Mutating a nanobody against the Pam3 plug gp18 domain

The target was a cyanophage baseplate Pam3 plug gp18 domain-containing protein from Enterobacteriaceae, possibly just one domain of it. Its site combined the start of the chain, hydrophobic strands with adjoining loops, and a helix near the C terminus. All structures and binding outcomes were computed, and none was measured.

Target sequence: MIVIPLNSEPNQSLTITLDSVEHSLTIKEAGGSMVMTIVRDGKTIISNTRLLSGTLIVPYTYLEAGNFIFLTDDEEMPYYTKFDRQVLLYVSAAELEQYR

Starting nanobody, 121 residues: QVQLVESGGGVVQPGRSLRLSCAASGFTISTNAVGWYRQAPGKQRELVASIVSGSGRTYYADSVKGRFTISRDNSKNTMYLQMNSLKPEDTAVYYCAKLEIYETGRVKLVWGQGTQVTVSS

Backbone model:
Amino acid sequence: MIVIPLNSEPNQSLTITLDSVEHSLTIKEAGGSMVMTIVRDGKTIISNTRLLSGTLIVPYTYLEAGNFIFLTDDEEMPYYTKFDRQVLLYVSAAELEQYR
Amino acid sequence: QVQLVESGGGVVQPGRSLRLSCAASGFTISTNAVGWYRQAPGKQRELVASIVSGSGRTYYADSVKGRFTISRDNSKNTMYLQMNSLKPEDTAVYYCAKLEIYETGRVKLVWGQGTQVTVSS
Repeated sequence: MIVIPLNSEPNQSLTITLDSVEHSLTIKEAGGSMVMTIVRDGKTIISNTRLLSGTLIVPYTYLEAGNFIFLTDDEEMPYYTKFDRQVLLYVSAAELEQYR
Repeated sequence: QVQLVESGGGVVQPGRSLRLSCAASGFTISTNAVGWYRQAPGKQRELVASIVSGSGRTYYADSVKGRFTISRDNSKNTMYLQMNSLKPEDTAVYYCAKLEIYETGRVKLVWGQGTQVTVSS
């Protein structure tokens, strides 16, 4: 699993290569919560999707690829002022294989 | 049943080295999302290092880059953390952890019991 580095900012974007595929990640504050957009290999996988703690971020239909997980303490909601202690993880397709 | 057992902790002087071991049973390290975490007194647990199962790609927290090295021995189903140039700030309980995904899509970390590392003069 790989940590995706995040700044403690209400809006941010980054580009990162994961499993040899380019990803564009956008994370924004919206109405007291955080939303995420993922573009994988030029295709939008999710758009402005509310982040929750402790669940797979990309829907089941993409399990042939890696996935993202946001982890927080005590299931608190992801929020940018706490990104210094909350973590966004990428889990590779190989690491997910046993759960399919 | 899934178990992780850490060992190799101790009390050392600054600038010294320690090697931690995580012996896994009930699952295969080479096919699982695994990593090392630490918890300093009064702080929350933080991911220190991880290794991607298939590719062997590694991650390190900025505070340990260049000093710590994660590795695995698949024949022993064991993960290691080599800790060089230890500093007082590295004092913590060190845990190995595995990611677990449940039918509901809920994700949790399964923890070992931890091993104490104390760096003091």

Numbering ran sequentially along each chain, without an antibody scheme. In the starting model, the binder's CDR1 met target Met1, Glu95 and Gln98, while CDR2 covered target Met1, Ile2, Val3 and Glu95. CDR3 lay across target Gly54 to Leu56, Ile69, Leu71, Val91 and Tyr99. Each step mutated the working design, the best binder up to that point.

Step 1. For Ser53Ala, predicted binding to the target was higher. Both versions of this CDR2 residue rested against target Glu95 and hydrogen-bonded to it through the backbone, so the contacts did not explain the gain. Ala53 entered the working design.

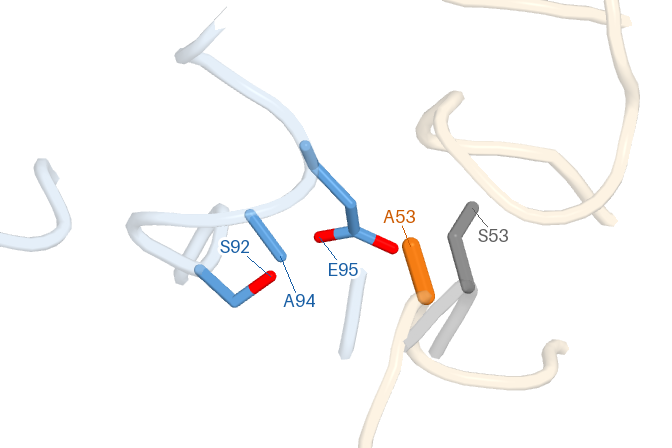
Ser53Ala beside target Ser92, Ala94 and Glu95, with the old side chain gray, the new one orange and target residues blue. The close-ups each come from a single predicted structure, whose polar contacts are dashed; the text counts only contacts that most of the models share.

Step 2. The Ala53Ser + Arg57Asn + Arg106Gly mutant was expected to bind far less avidly than the working design. It could not be placed reliably. In CDR2, Arg57 had lain against target Ile2 and hydrogen-bonded to the Thr17 backbone, while Arg106 in CDR3 had formed a salt bridge with target Glu75. Losing that charge pair may have mattered, though it was not tested alone.

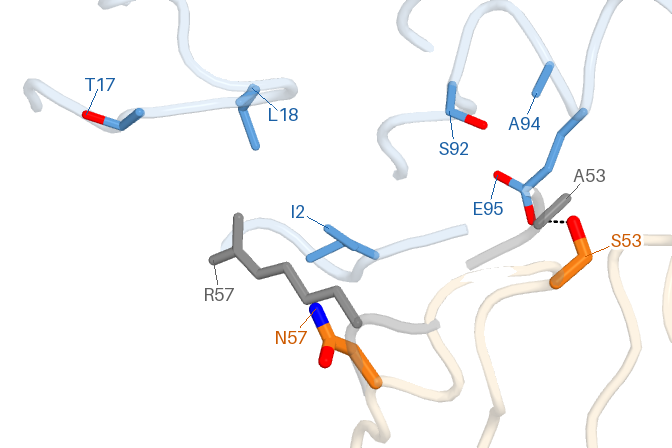
Ala53Ser and Arg57Asn with target Ile2, Thr17 and Glu95.

Step 3. Computed for Val34Thr: much weaker binding. Valine and the similarly shaped but polar threonine both only grazed target Met1 from CDR1. Elsewhere, binder Gln44 lost its packing against target Asp73, as did binder Val107 against target Leu56, suggesting an indirect effect on how the nanobody sat.

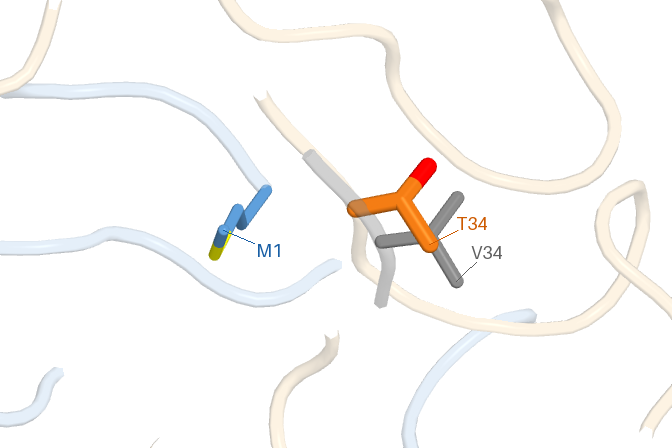
Val34Thr near target Met1.

Step 4. With Ala53Arg, the modelled binder appeared to bind far less tightly. Alanine had fitted against target Glu95, but arginine gave no dependable complex. Although its charge complemented the glutamate, its long side chain probably lacked room beside the helix.

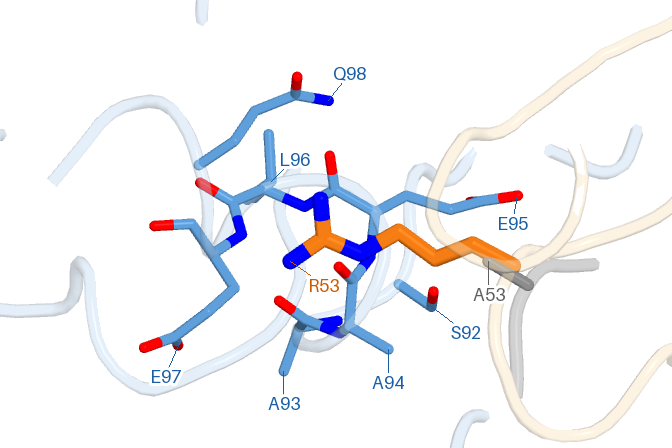
Ala53Arg laid onto the earlier design's pose, beside target Ser92 through Gln98.

Step 5. Ala53Ser + Arg57Asn + Leu109Phe was annotated as a predicted worse binder. Binder Ser53 still touched target Glu95 but lacked the backbone hydrogen bond, and Asn57 gave up the contacts with target Ile2 and Thr17. In CDR3, the larger Phe109 reached target Leu89 as well as Leu71, while framework Gln44 shifted from target Asp73 to Arg85. The added hydrophobic contact apparently did not offset the other changes.

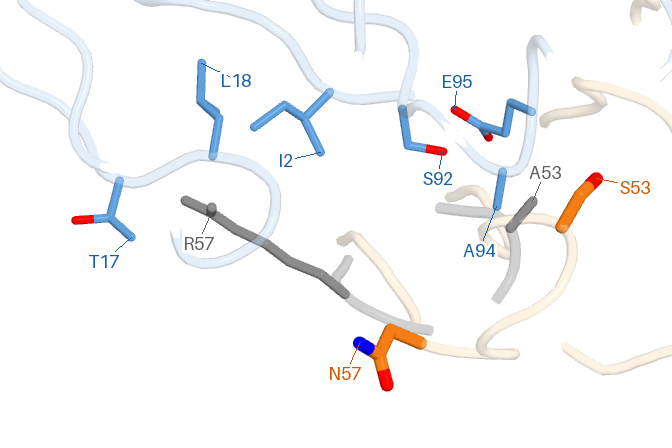
Ala53Ser and Arg57Asn near target Glu95, Ile2 and Thr17.

Step 6. Relative to the working design, Lys98Tyr made the predicted interaction much weaker. The CDR3 lysine had hydrogen-bonded to target Tyr99, and the mutant found no convincing placement. A rigid ring probably could not stand in for the flexible, amine-tipped chain.

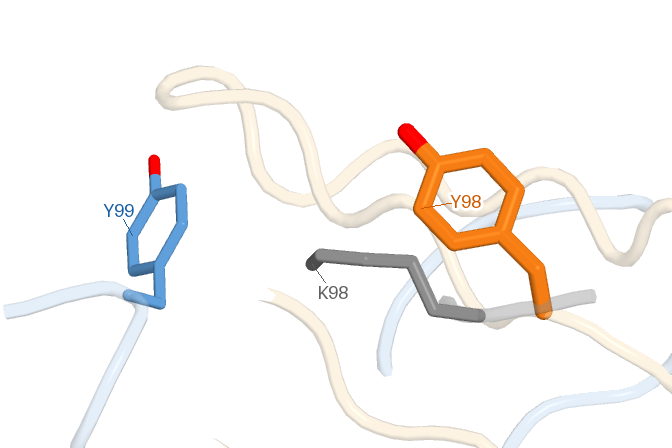
Lys98Tyr beside target Tyr99.

Step 7. For Ala33Gly + Val52Leu + Leu109Phe, computed binding was far lower. Ala33 in CDR1 had touched target Met1 and Glu95, Val52 in CDR2 had covered target Met1 and Ile2, and binder Leu109 had met target Leu71. The mutant's position was uncertain. Removing a methyl group and adding bulk around Met1 may have spoiled the fit, but no single mutation could be blamed.

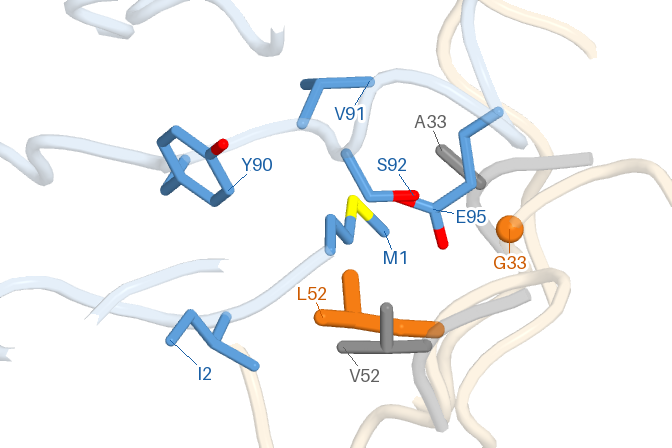
Val52Leu and Ala33Gly laid onto the earlier design's pose, with target Met1, Ile2 and Glu95.

Step 8. The Val34Thr + Val52Thr + Ala53Ser mutant was predicted to bind much less avidly than the working design. It put hydroxyl groups at positions near target Met1, Ile2 and Glu95, and no trustworthy complex emerged. Binder Thr34 and Ser53 had each fared worse in single comparisons, so the part played by Thr52 stayed unclear.

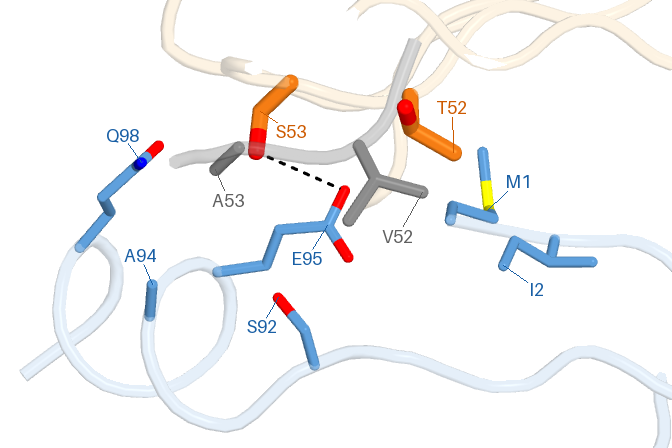
Val52Thr and Ala53Ser with target Met1, Ile2, Ser92 and Glu95.

Step 9. The calculation for Val52Tyr gave much weaker binding. Tyrosine kept valine's contacts with target Met1 and Ile2 and extended to Ser92 and Glu95, while binder Leu99 gained packing against target Val91. The added contacts did not account for the loss, though the ring may have been a strained fit between the target's N terminus and helix.

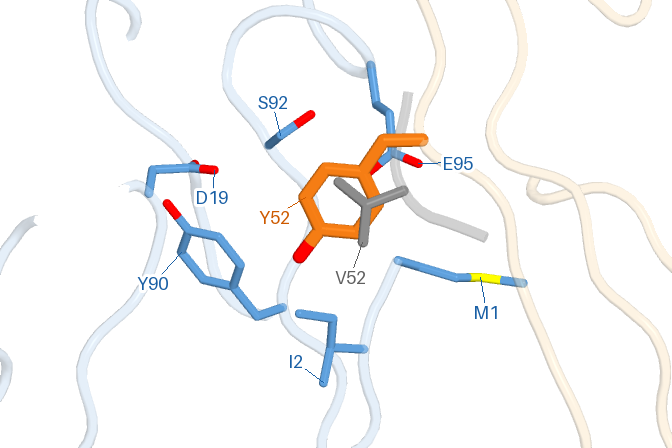
Val52Tyr among target Met1, Ile2, Ser92 and Glu95.

Step 10. With Gly35Tyr + Ala53Thr + Thr104Val, the binder was predicted to hold the target far less tightly. No bound arrangement was credible. Beforehand, Gly35 in CDR1 had skimmed target Met1, binder Ala53 had met target Glu95, and Thr104 in CDR3 had made no lasting contact. Crowding from a ring in place of glycine, or from branching at position 53, was plausible but not isolated.

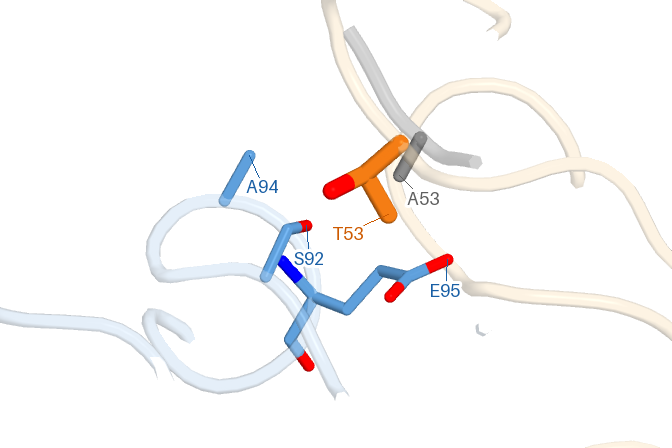
Ala53Thr laid onto the earlier design's pose, near target Ser92, Ala94 and Glu95.

Step 11. Thr31Asp + Glu100Leu + Arg106Trp was marked as a much worse binder in the prediction. Thr31 in CDR1 had brushed target Ala94, Glu95 and Gln98, and Glu100 in CDR3 had brushed target Tyr99. The mutant could not be positioned with confidence. Tryptophan could not keep the salt bridge to target Glu75, and the new aspartate might have repelled target Glu95.

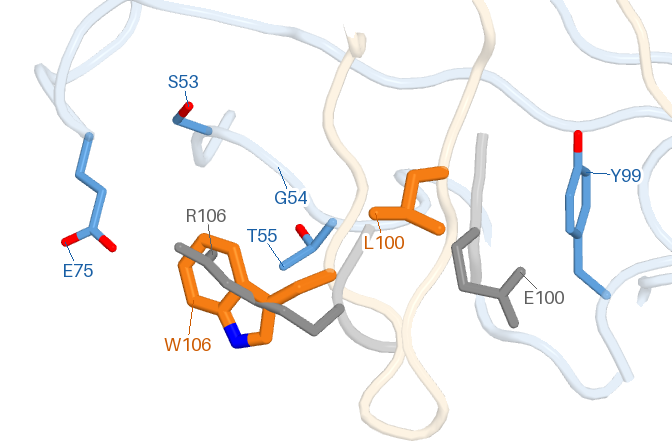
Arg106Trp and Glu100Leu with target Gly54, Glu75 and Tyr99.

Step 12. Relative to the working design, Val52Trp made the modelled interaction far weaker. Valine's packing against target Met1 and Ile2 gave way to an unresolved complex. Together with the tyrosine result, this suggested too little space for an aromatic side chain.

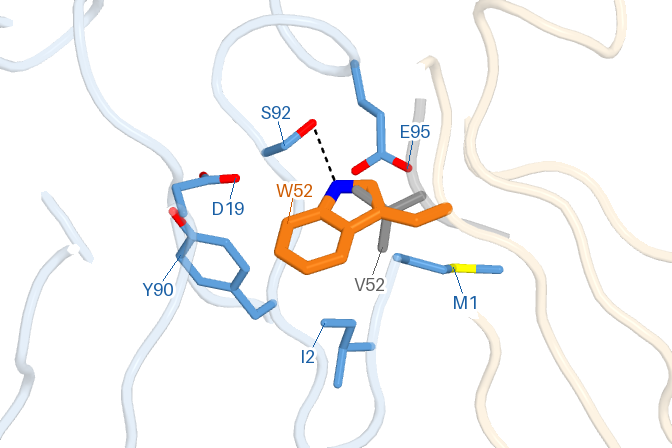
Val52Trp among target Met1, Ile2, Tyr90 and Glu95.

Step 13. For Arg57Asn, predicted binding held about steady. The shorter side chain lost the packing against target Ile2 and the hydrogen bond to the Thr17 backbone, while binder Gln44 picked up target Arg85. The arginine's contacts therefore seemed dispensable, which pointed toward the other mutations, or their combination, in steps 2 and 5. The working design kept Arg57.

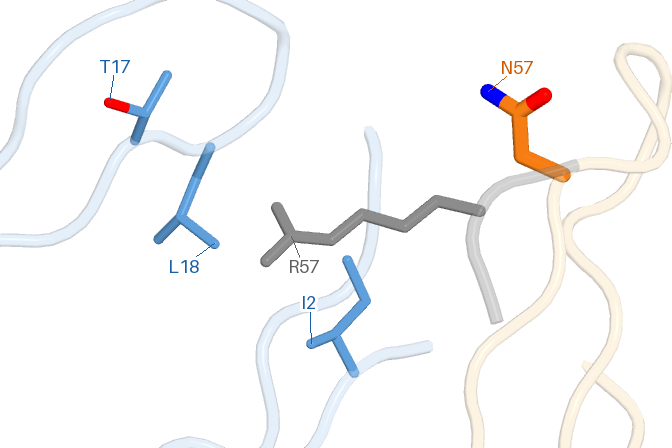
Arg57Asn beside target Ile2, Thr17 and Leu18.

Step 14. The Asn32Gln + Ile51Tyr + Lys108Asn mutant was expected to bind far less avidly than the working design. It had no reliable bound model. Asn32 in CDR1 had hydrogen-bonded to target Gln98. Ile51 in CDR2 had only lightly touched target Met1 and Glu95, and Lys108 in CDR3 had grazed target Glu75. A displaced hydrogen bond or disturbed packing within the nanobody could have contributed.

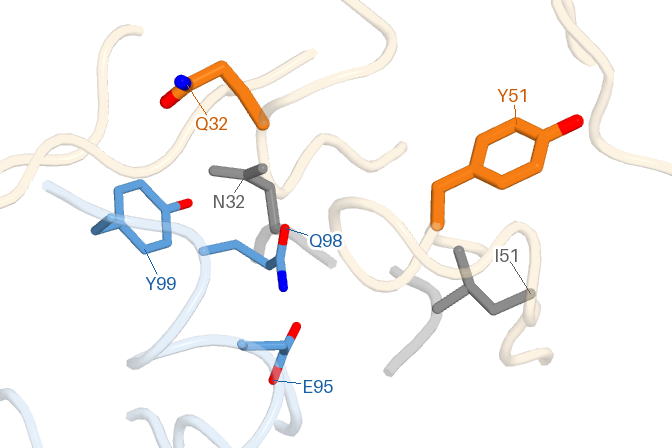
Asn32Gln and Ile51Tyr with target Glu95, Gln98 and Tyr99.

Step 15. Computed for Val34Thr + Val52Asp + Ala53Ser: tighter binding. Binder Asp52 kept the packing against target Met1 and Ile2 and added a hydrogen bond to the Met1 backbone. Binder Ser53 kept the backbone hydrogen bond to target Glu95 and added one from its side chain, while Thr34 still only grazed target Met1.

This variant differed from that of step 8 only in having aspartate rather than threonine at position 52, so aspartate made the difference in this background. Its compact carboxylate probably suited the start of the target chain well enough to outweigh the nearby like charge of target Glu95. All three mutations were carried forward.

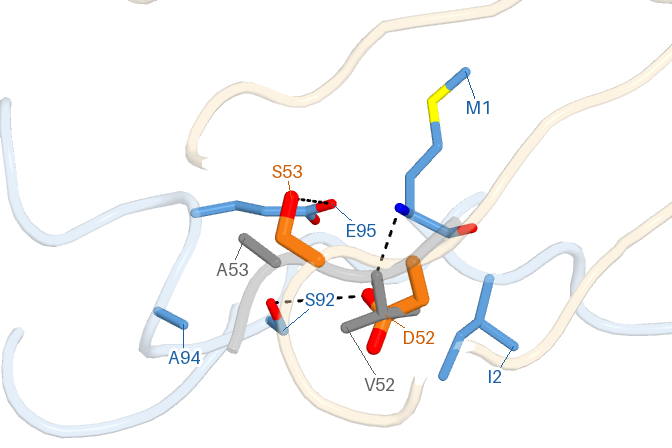
Val52Asp and Ala53Ser with target Met1, Ile2, Ser92 and Glu95.

Step 16. With Leu109Lys, the binder appeared to bind more tightly in the model. By now Leu109 had no stable target contact, whereas lysine lay against target Leu71. Its long hydrocarbon stem may have supplied the reach while its charged tip stayed solvated. Nearby, binder Arg106 gained packing against target Gly54, and binder Val107 lost it against target Gly54 and Thr55. Lys109 joined the working design.

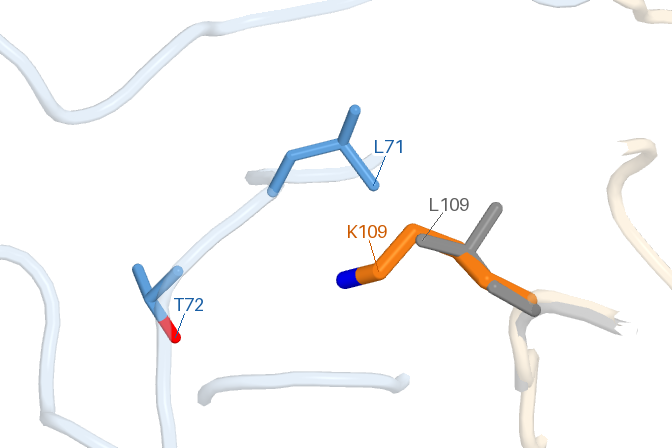
Leu109Lys beside target Leu71 and Thr72.

Step 17. Ala33Lys was predicted to give a much worse binder. Alanine's methyl group had sat against target Met1, and the lysine mutant could not be placed with any certainty. A long, charged side chain probably did not fit this close, largely hydrophobic spot.

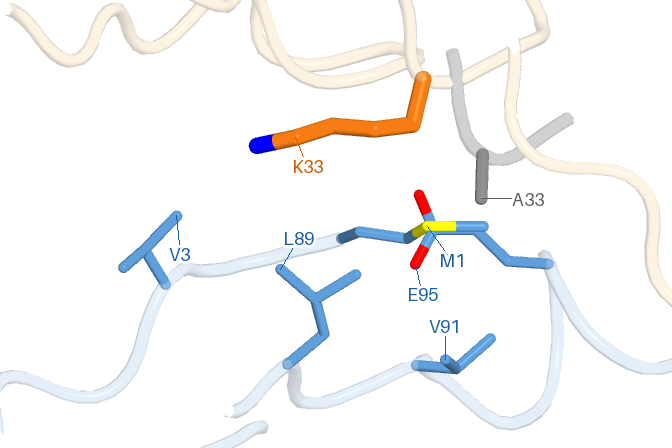
Ala33Lys among target Met1, Val3, Leu89, Val91 and Glu95.

The best design overall came from step 16 and differed from the start by Val34Thr + Val52Asp + Leu109Lys, position 53 having returned to serine. It was predicted to bind far better than the starting nanobody, with a confidently modelled interface in which Asp52 also hydrogen-bonded to target Ser92.

Final sequence: QVQLVESGGGVVQPGRSLRLSCAASGFTISTNATGWYRQAPGKQRELVASIDSGSGRTYYADSVKGRFTISRDNSKNTMYLQMNSLKPEDTAVYYCAKLEIYETGRVKKVWGQGTQVTVSS

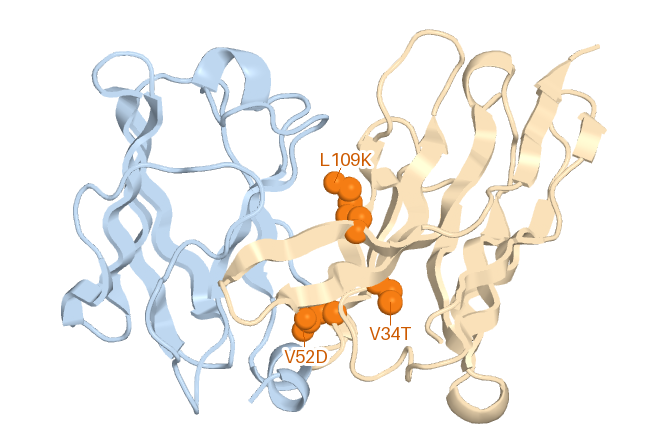
The whole final complex, with the target pale blue, the binder pale orange and side chains that differ from the start as orange spheres.

The predictions favored compact binder side chains around target Met1 and Glu95: alanine at 33, a hydrogen-bonding aspartate at 52 and a small residue at 53. Context mattered, since alanine beat serine at 53 beside Val52, while Ser53 and Thr34 appeared in an improvement only together with Asp52. Along the target helix, the favored designs kept binder Asn32 bonded to target Gln98 and binder Lys98 to target Tyr99. In CDR3 they kept hydrophobic Ile101 and Val107 against target Leu56 and Arg106 paired with target Glu75, although these three and Asn32 were never mutated alone. Lysine at 109 was preferred to leucine beside target Leu71, and Arg57 seemed replaceable. The clearest things to avoid were aromatic rings at 52, long basic side chains at 33 or 53, tyrosine at 98, and Val34Thr on its own.